The binder covers a largely greasy face of the target, built mostly from β-strands. At one end lie the target's Leu6, Met7 and Ala14, beside Phe85, Val87 and Val89. Tyr36 and Tyr38 form an aromatic patch in the middle, and Leu46, Phe48, Leu56 and Ile70 line a further hydrophobic pocket. The strand around Val63 and Tyr65 offers its backbone for pairing, next to an acidic cluster of Glu57, Glu59 and Asp62.

The target is a cupin type-2 domain-containing protein from the Terrabacteria group; cupins are known for their β-barrel fold. All structures and binding outcomes here are computed, and no experiment supports them.

Target sequence: MHREELMSTPQSWAGIVRTPPGSASGWHHHGEYDSYIYGISGKTRLEFGPGGKESLEGEPGDVLYIPKGIVHRELALGSEEGAAFLVRVGKGEPVINVDGPDE

The binder is a 75-residue minibinder. Helices 1 and 2 cover the Leu6/Phe85 end, helix 3 lies near the tyrosines, and a C-terminal strand pairs with the target's Val63–Tyr65 strand.

Starting binder sequence, the first parent sequence: MDEELKKELEELLEKAVKDKSVLYVLGAIAVMAELAGEDAPPFIEFVEKIADEFEEAKKEKGPYSIIKFRLPRKQ

The two are predicted to dock like this:
């Protein structure tokens, strides 16, 4: 995963995220940051909720909102590099890894 | 010019921090698209409606729910 910063302020960050095909993140949350993601290319699955059993798929043109503190992971689907605009609003440590999904 | 766009992006982000409305975040994404040389997001023509729908979804699902929006497609 590669992040290209476009702007950073004391309580916000905005940039481009590029994700290798077939990659998967670990379980994490964004602390005190709300996150907004606009899909440029590629498909992504988010997994979240109790036991990791809830999911959403993001496609180009979709806007995803991930509230502060919500444990999730993302999986890059398909065979092409994914790209998205990411806006974070908040403060503190933006990525906090955890051992697994809720419950 | 890129400097004017970056200044606009910074102002929108600062407003997004101060205001709880997603409107400024959607505006920031539109400026980011212009800076990156990407097509303008379709929501630009409907940004206030999209922002209203987002805030309604937060009220319905609660402040701790992941929310997805699919933007209207052109006809």
């Amino acid at each position: 995963m590669h992040r290209e910063e476009l702007m950073s302020t004391p309580q916000s960050w905005a940039g481009i995220v590029r994700t290798p095909p077939g990659s998967a993140s670990g379980w994490h949350h964004h602390g005190e940051y709300d996150s907004y993601i606009y899909g440029i290319s590629g498909k992504t699955r988010l997994e979240f909720g109790p036991g990791g059993k809830e999911s959403l798929e993001g496609e180009p043109g979709d806007v995803l909102y991930i509230p502060k503190g919500i444990v999730h992971r993302e999986l890059a689907l398909g065979s092409e590099e994914g790209a998205a605009f990411l806006v974070r609003v908040g403060k503190g440590e933006p990525v906090i890894n955890v051992d697994g999904p809720d419950e | 010019m890129d400097e004017e766009l970056k200044k606009e992006l910074e102002e929108l982000l600062e407003k997004a921090v101060k205001d709880k409305s997603v409107l400024y975040v959607l505006g920031a994404i539109a400026v980011m698209a212009e800076l990156a040389g990407e097509d303008a997001p379709p929501f630009i023509e409907f940004v206030e409606k999209i922002a209203d729908e987002f805030e309604e979804a937060k009220k319905e699902k609660g402040p701790y729910s992941i929310i997805k929006f699919r933007l209207p497609r052109k006809q």

Each candidate below was compared with the parent sequence of the moment, and replaced it only if predicted to be better.

### Candidate 1: L9T and V25N

This candidate combined the substitutions L9T (helix 1) and V25N (helix 2). Predicted affinity decreased sharply, and the parent sequence was kept. Thr9 still met the target's Leu6 and Met7, as Leu9 had, and Asn25 still lay against Tyr36 and Val87. What changed was mainly polarity: an amide facing a valine and a tyrosine ring is probably a poor match, though the two substitutions were not separated.

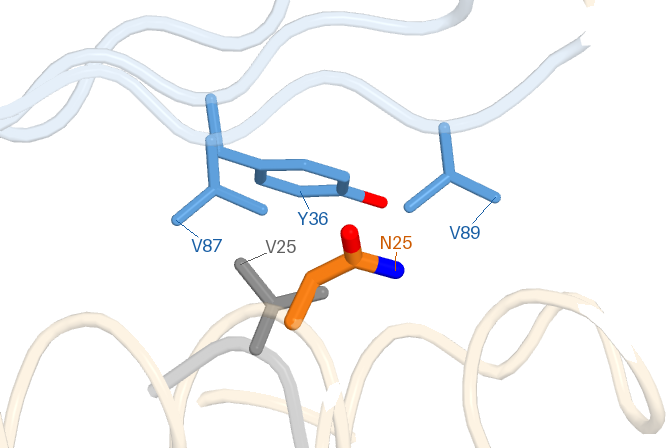
Close-up of V25N, with the old side chain in gray, the new one in orange and the target's Tyr36, Val87 and Val89 in blue. In every panel, a dashed line is a polar contact in that particular model; a bond that most other predictions lack is treated as absent in the text.

### Candidate 2: Y64N and F69I

Y64N, in the loop before the strand, was paired with F69I in the strand itself. The candidate ranked better than the parent sequence and took its place. Residue 69 kept its backbone pairing with the target's Val63, and residue 64 stayed at the margin near Pro67 and Ile70. The binder's Ile66 additionally reached Leu46. These small differences do not fully explain the gain, which belongs to the pair.

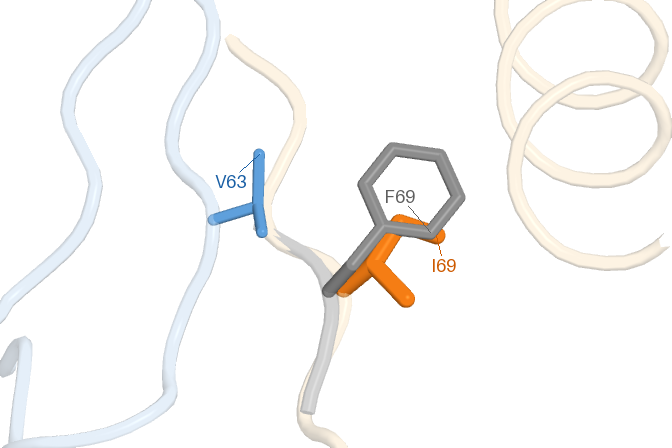
Close-up of F69I beside the target's Val63.

### Candidate 3: E10R and V22P

Here E10R reversed a charge on helix 1, and V22P placed a proline in helix 2. Predicted binding was essentially unchanged, so the parent sequence stayed. Arg10 touched the target's Met7 just as Glu10 had, and Pro22 remained against Tyr36. With both contacts preserved, a neutral result is unsurprising.

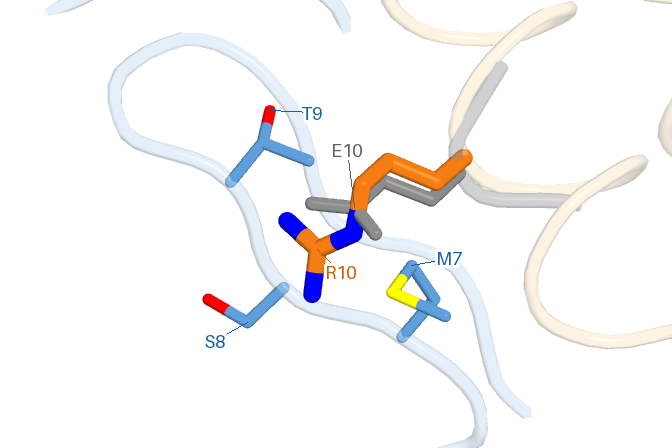
Close-up of E10R near the target's Met7, Ser8 and Thr9.

### Candidate 4: F54M and S65F

F54M altered helix 3, while S65F enlarged a loop residue. The candidate ranked level with the parent sequence, which was retained. Met54 covered the target's Val63 and Tyr65, as Phe54 had, perhaps because it is also large and hydrophobic. Phe65 gained contacts with Phe48 and Glu54 of the target, where Ser65 had made only slight ones with Tyr65 and Pro67, yet no predicted benefit followed.

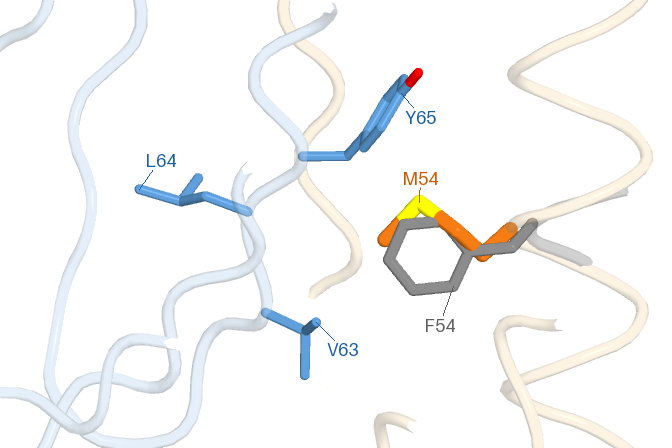
Close-up of F54M against the target's Val63, Leu64 and Tyr65.

### Candidate 5: L13F and L71A

L13F added bulk to helix 1, and L71A trimmed the loop after the strand. Together they were predicted to destabilize the complex, and the parent sequence carried on. Phe13 held Leu13's contacts with the target's Met7, Ser12 and Ala14 and added Val87. Ala71, however, lost the contact Leu71 had made with Val63. That lost hydrophobic contact may have contributed, but the larger ring at position 13 cannot be excluded as a cause.

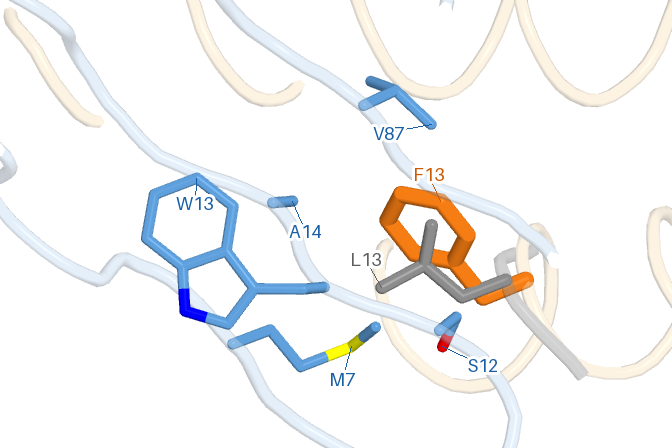
Close-up of L13F among the target's Met7, Ser12, Trp13, Ala14 and Val87.

### Candidate 6: A33S and I67P

The substitutions were A33S in helix 2 and I67P in the pairing strand. Predicted binding was weaker than for the parent sequence, which remained in place. Ser33 still touched the target's Phe85, and Pro67 was modelled with the same backbone hydrogen bond and side-chain contact to Tyr65 that Ile67 had made. The binder's Glu38 drew away from Phe85. The contacts alone offer little explanation for the decline.

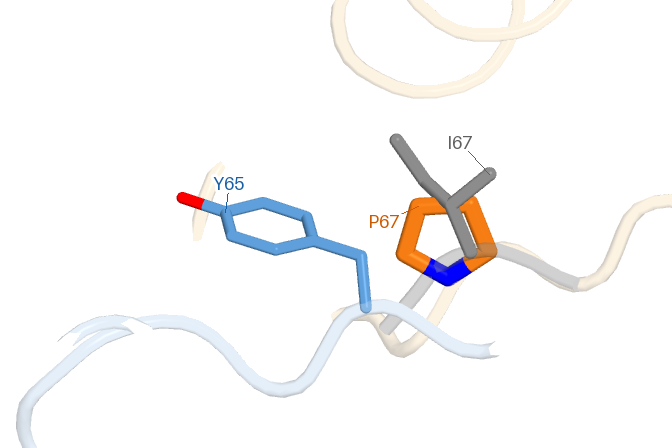
Close-up of I67P at the target's Tyr65.

### Candidate 7: F54H and N64T

This candidate returned to position 54 with F54H and added N64T in the loop. It ranked worse, leaving the parent sequence unchanged. His54 kept Tyr65 of the target but lost Val63, which both Phe54 and the earlier Met54 had reached. Thr64 sat more firmly on Ile70, while the binder's Ile66 lost Leu46. Histidine's greater polarity may suit this hydrophobic spot less well, although N64T could also have mattered.

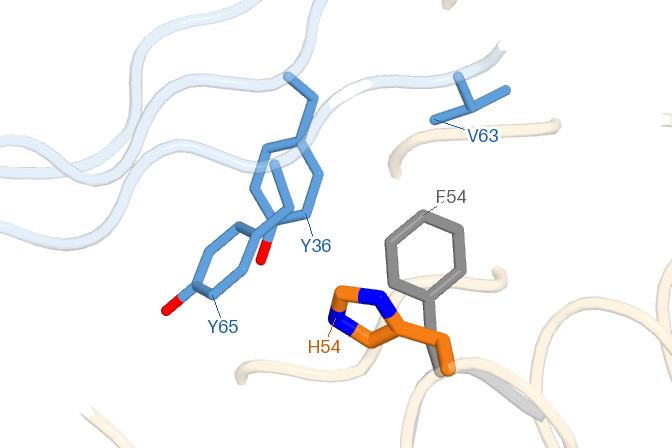
Close-up of F54H near the target's Tyr36, Val63 and Tyr65.

### Candidate 8: V17A and M32A

V17A and M32A shortened two side chains, one in each of the first two helices. Predicted affinity decreased, and the parent sequence was not replaced. Ala17 kept the target's Gln11 but lost Val89. Ala32 held only Phe85, whereas Met32 had also touched Leu6, Ala14, Gly15 and Val87. The likeliest reason is lost hydrophobic surface, shared between the two sites in unknown proportion.

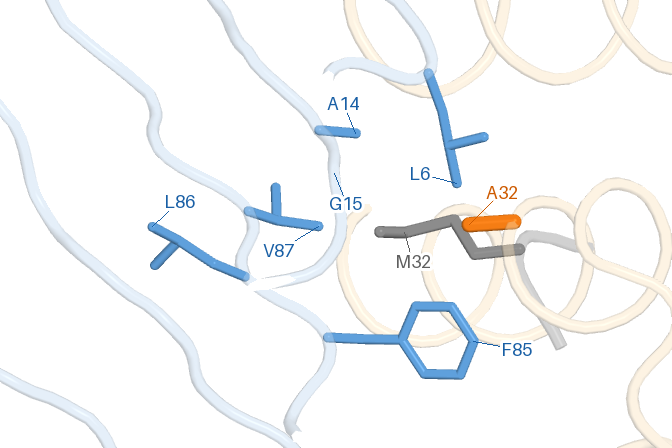
Close-up of M32A, with the target's Leu6, Ala14, Gly15, Phe85, Leu86 and Val87.

### Candidate 9: V17D and S65V

V17D put a negative charge on helix 1, alongside S65V in the loop. The pair was predicted to weaken the complex, so the parent sequence stood. Asp17 remained beside the target's Gln11 and Val89, and Val65 made the same slight contacts with Tyr65 and Pro67 as Ser65. A charged group against Val89 is probably unfavorable, even where the contact itself survives, but S65V was not tested separately.

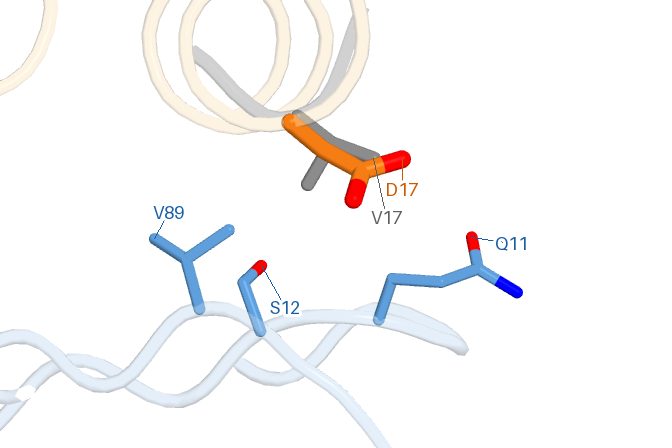
Close-up of V17D facing the target's Gln11, Ser12 and Val89.

### Candidate 10: E38Y and R73K

E38Y changed the loop after helix 2, and R73K made a conservative swap near the C-terminus. Predicted binding was no different from that of the parent sequence, which was kept. Tyr38 stayed on the target's Phe85 and added Ile40 and a hydrogen bond to Arg18. Lys73 formed a salt bridge with Glu59, where Arg73 had only grazed Pro60. Against these gains, the binder's Ala36 lost Phe85; the contacts do not show why the sum was neutral.

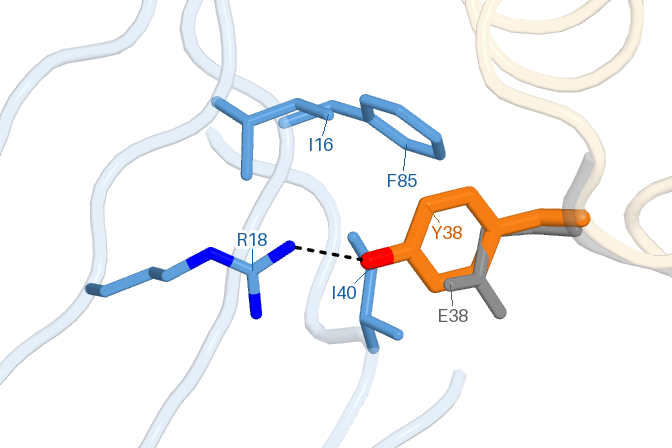
Close-up of E38Y with the target's Ile16, Arg18, Ile40 and Phe85.

### Candidate 11: K6R and R70H

K6R, on helix 1, was joined by R70H in the strand. The two left the predicted ranking about where it was, and the parent sequence continued. Arg6 gained a hydrogen bond to the backbone of the target's Leu6; Lys6 had made only a light contact with Met7. His70 gave up Arg70's salt bridges with Glu59 and Asp62 but kept a hydrogen bond to Asp62. A gain at one site may have offset a loss at the other.

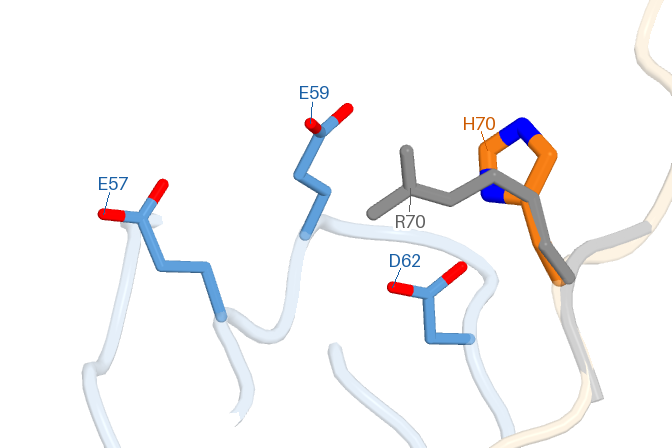
Close-up of R70H near the target's Glu57, Glu59 and Asp62.

### Candidate 12: I29S and M32A

I29S and M32A both fell on helix 2. Predicted binding was far weaker, and the parent sequence was retained. Ser29 lost Tyr38 of the target and only skimmed Phe85 and Val87. Ala32 made just slight contacts with Leu6 and Phe85, in place of the broad coverage by Met32. Removing two neighboring hydrophobic side chains probably left this part of the face poorly covered, and a new salt bridge from the binder's Glu38 to Arg18 did not compensate.

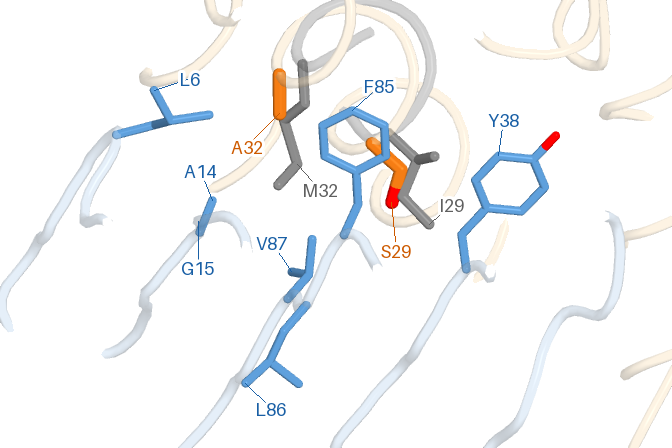
Close-up of M32A and I29S, with the target's Leu6, Ala14, Gly15, Tyr38, Phe85, Leu86 and Val87.

### Candidate 13: M32Q and R70Y

M32Q brought a polar side chain to position 32, and R70Y removed the positive charge at position 70. The candidate was predicted to bind about as well as the parent sequence, which held its place. Gln32 kept the target's Leu6, Ala14 and Phe85 and hydrogen-bonded to the backbone of Gly15, though it lost Val87. Tyr70 made no lasting contact, so the salt bridges to Glu59 and Asp62 vanished. Glutamine's length and its new hydrogen bond may account for the tolerance at position 32.

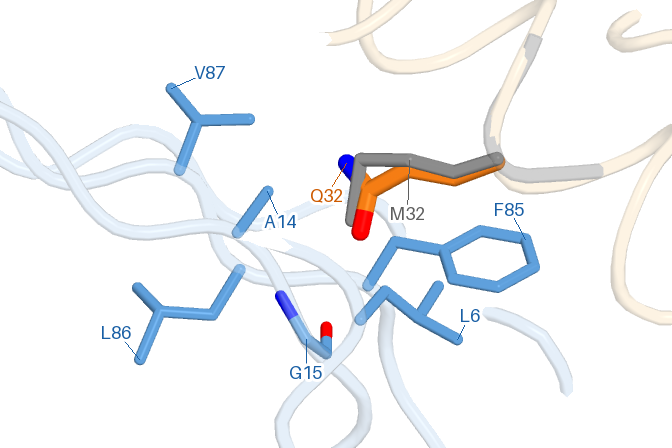
Close-up of M32Q among the target's Leu6, Ala14, Gly15, Phe85, Leu86 and Val87.

### Candidate 14: M32L and I66E

M32L kept position 32 hydrophobic, while I66E introduced a charge in the loop before the strand. Relative to the parent sequence, which remained, predicted binding was reduced. Leu32 held the target's Leu6, Ala14 and Phe85 but not Gly15 or Val87. Glu66 only brushed Phe48 and Ile70, losing Leu46 and the target's own Ile66. A negative charge is probably ill-suited to that greasy pocket, though M32L may have shared in the loss.

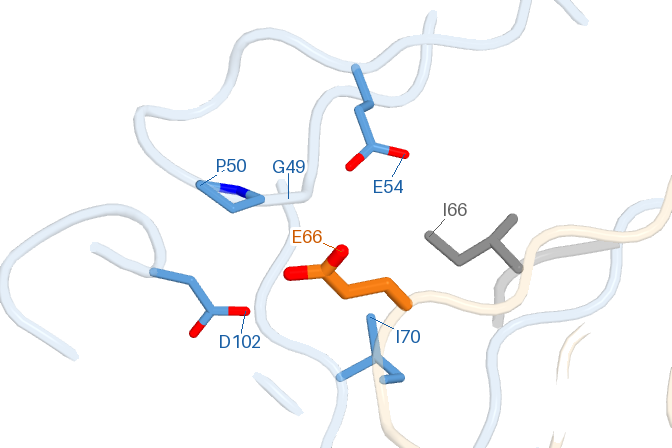
Close-up of I66E, with the old binder laid onto the new pose and the target's Gly49, Pro50, Glu54, Ile70 and Asp102 shown.

### Candidate 15: K6R and I67F

K6R appeared again, this time with I67F in the strand. No clear change in predicted affinity resulted, and the parent sequence stayed. Phe67 preserved both the backbone hydrogen bond and the side-chain contact with the target's Tyr65. Arg6 again hydrogen-bonded to the backbone of Leu6. The binder's Ile66 exchanged Leu46 for His72, and its Lys68 moved off Asp62. A large hydrophobic residue appears acceptable at position 67.

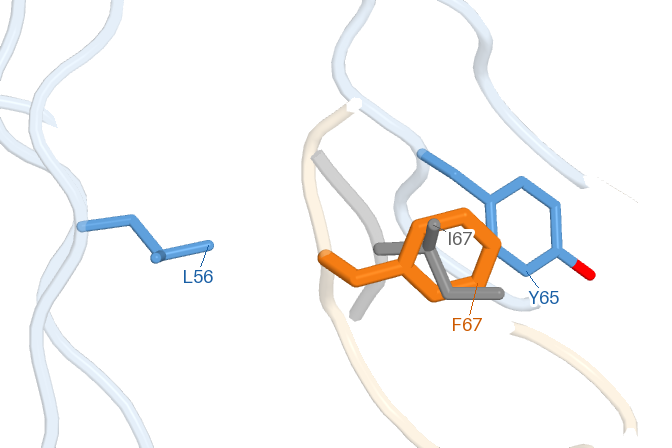
Close-up of I67F beside the target's Leu56 and Tyr65.

### Candidate 16: I29M and I66Q

I29M lengthened a helix 2 side chain, and I66Q made position 66 polar but uncharged. The candidate ranked below the parent sequence, which was carried forward. Met29 spread over the target's Tyr36, Ile37, Tyr38 and Val87, more than Ile29 had touched. Gln66 kept Phe48 and met Pro67 but lost Leu46, Ile66 and Ile70. Polarity in the hydrophobic pocket may have outweighed the wider contact of Met29.

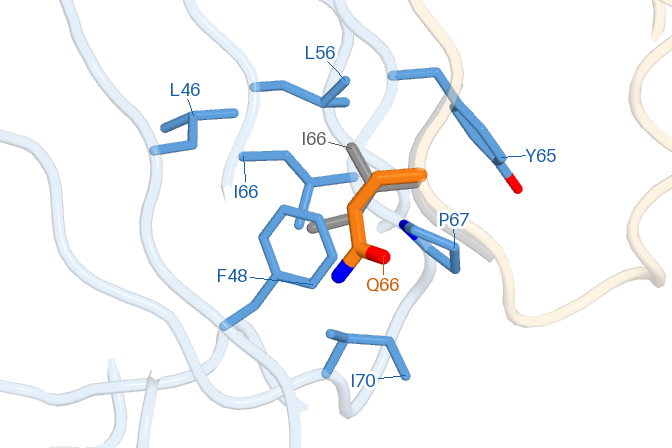
Close-up of I66Q with the target's Leu46, Phe48, Leu56, Tyr65, Ile66, Pro67 and Ile70.

### Candidate 17: M32F and R70N

M32F tested an aromatic ring at position 32, and R70N shortened the side chain at position 70. The complex was predicted to be strongly destabilized, and the parent sequence was kept. Phe32 touched the target's Leu6 and Phe85 but lost Ala14, Gly15 and Val87, while the binder's Ala33, Ala36 and Glu38 all lost Phe85. Asn70 retained only a hydrogen bond to Asp62. The bulky ring may fit poorly here, although R70N changed at the same time.

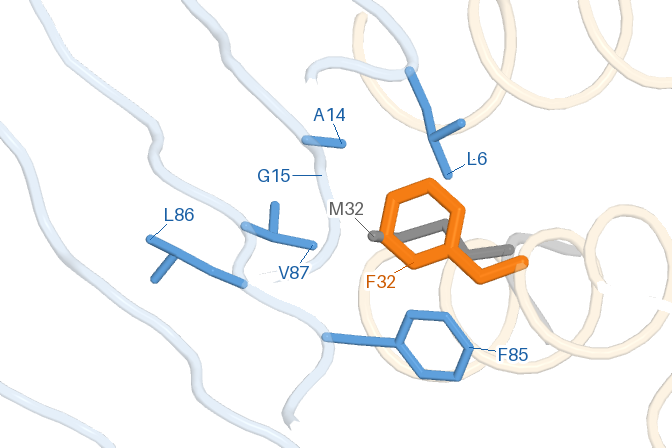
Close-up of M32F near the target's Leu6, Ala14, Gly15, Phe85, Leu86 and Val87.

### Candidate 18: P41R and F43L

P41R and F43L both fell at the start of helix 3. Predicted binding improved, and this candidate became the parent sequence. Pro41 had rested on the target's Tyr38, but Arg41 made no lasting contact. Leu43 kept the contact with Tyr38 that Phe43 had made. Elsewhere, the binder's Leu26 reached Val63 and its Ile29 reached Val87. Those added hydrophobic contacts may have helped, but neither substitution can be credited alone.

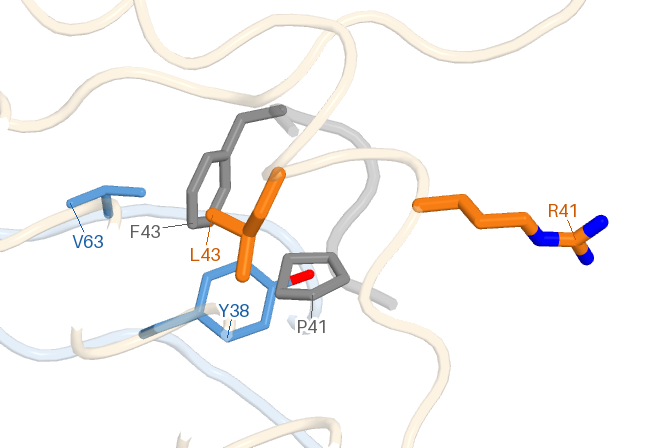
Close-up of F43L and P41R near the target's Tyr38 and Val63.

### Final design and lessons

The last candidate was the best overall, ranking far better than the starting binder in the predictions. It carries Y64N, F69I, P41R and F43L.

Final binder sequence: MDEELKKELEELLEKAVKDKSVLYVLGAIAVMAELAGEDARPLIEFVEKIADEFEEAKKEKGPNSIIKIRLPRKQ

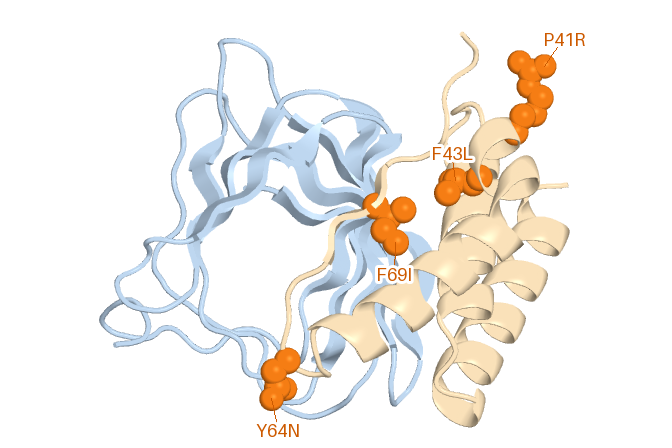
The whole final complex, with the target in pale blue, the binder in pale orange and the side chains that differ from the start as orange spheres.

For this target, the predictions favor a binder that keeps its hydrophobic face continuous. On helix 1, position 17 appears to need a valine-like side chain against the target's Val89, since alanine and aspartate both appeared in weaker candidates. On helix 2, positions 25 and 29 favor hydrophobic residues against Tyr36, Tyr38 and Val87. Position 32 favors a long, flexible side chain reaching from Leu6 to Phe85: methionine served well and glutamine was tolerated, while candidates with alanine, leucine or phenylalanine ranked worse.

Position 54 favors phenylalanine or methionine over histidine, to cover Val63 and Tyr65. Leucine at position 43 suits Tyr38. In the pocket of Leu46, Phe48 and Ile70, isoleucine at position 66 is preferred; glutamate and glutamine both accompanied losses.

The strand should keep its backbone pairing with Val63 and Tyr65. Isoleucine works at position 69, and isoleucine or phenylalanine at 67, whereas proline there is best avoided. Lys68 and Arg70 complement the acidic cluster, but the charge at position 70 seems dispensable, as histidine and tyrosine appeared in neutral candidates. Positions 6 and 10 also tolerated change.

Above all, the predictions advise against placing polar or shortened side chains where the target is greasy. Because substitutions were always made in pairs, each of these preferences remains provisional.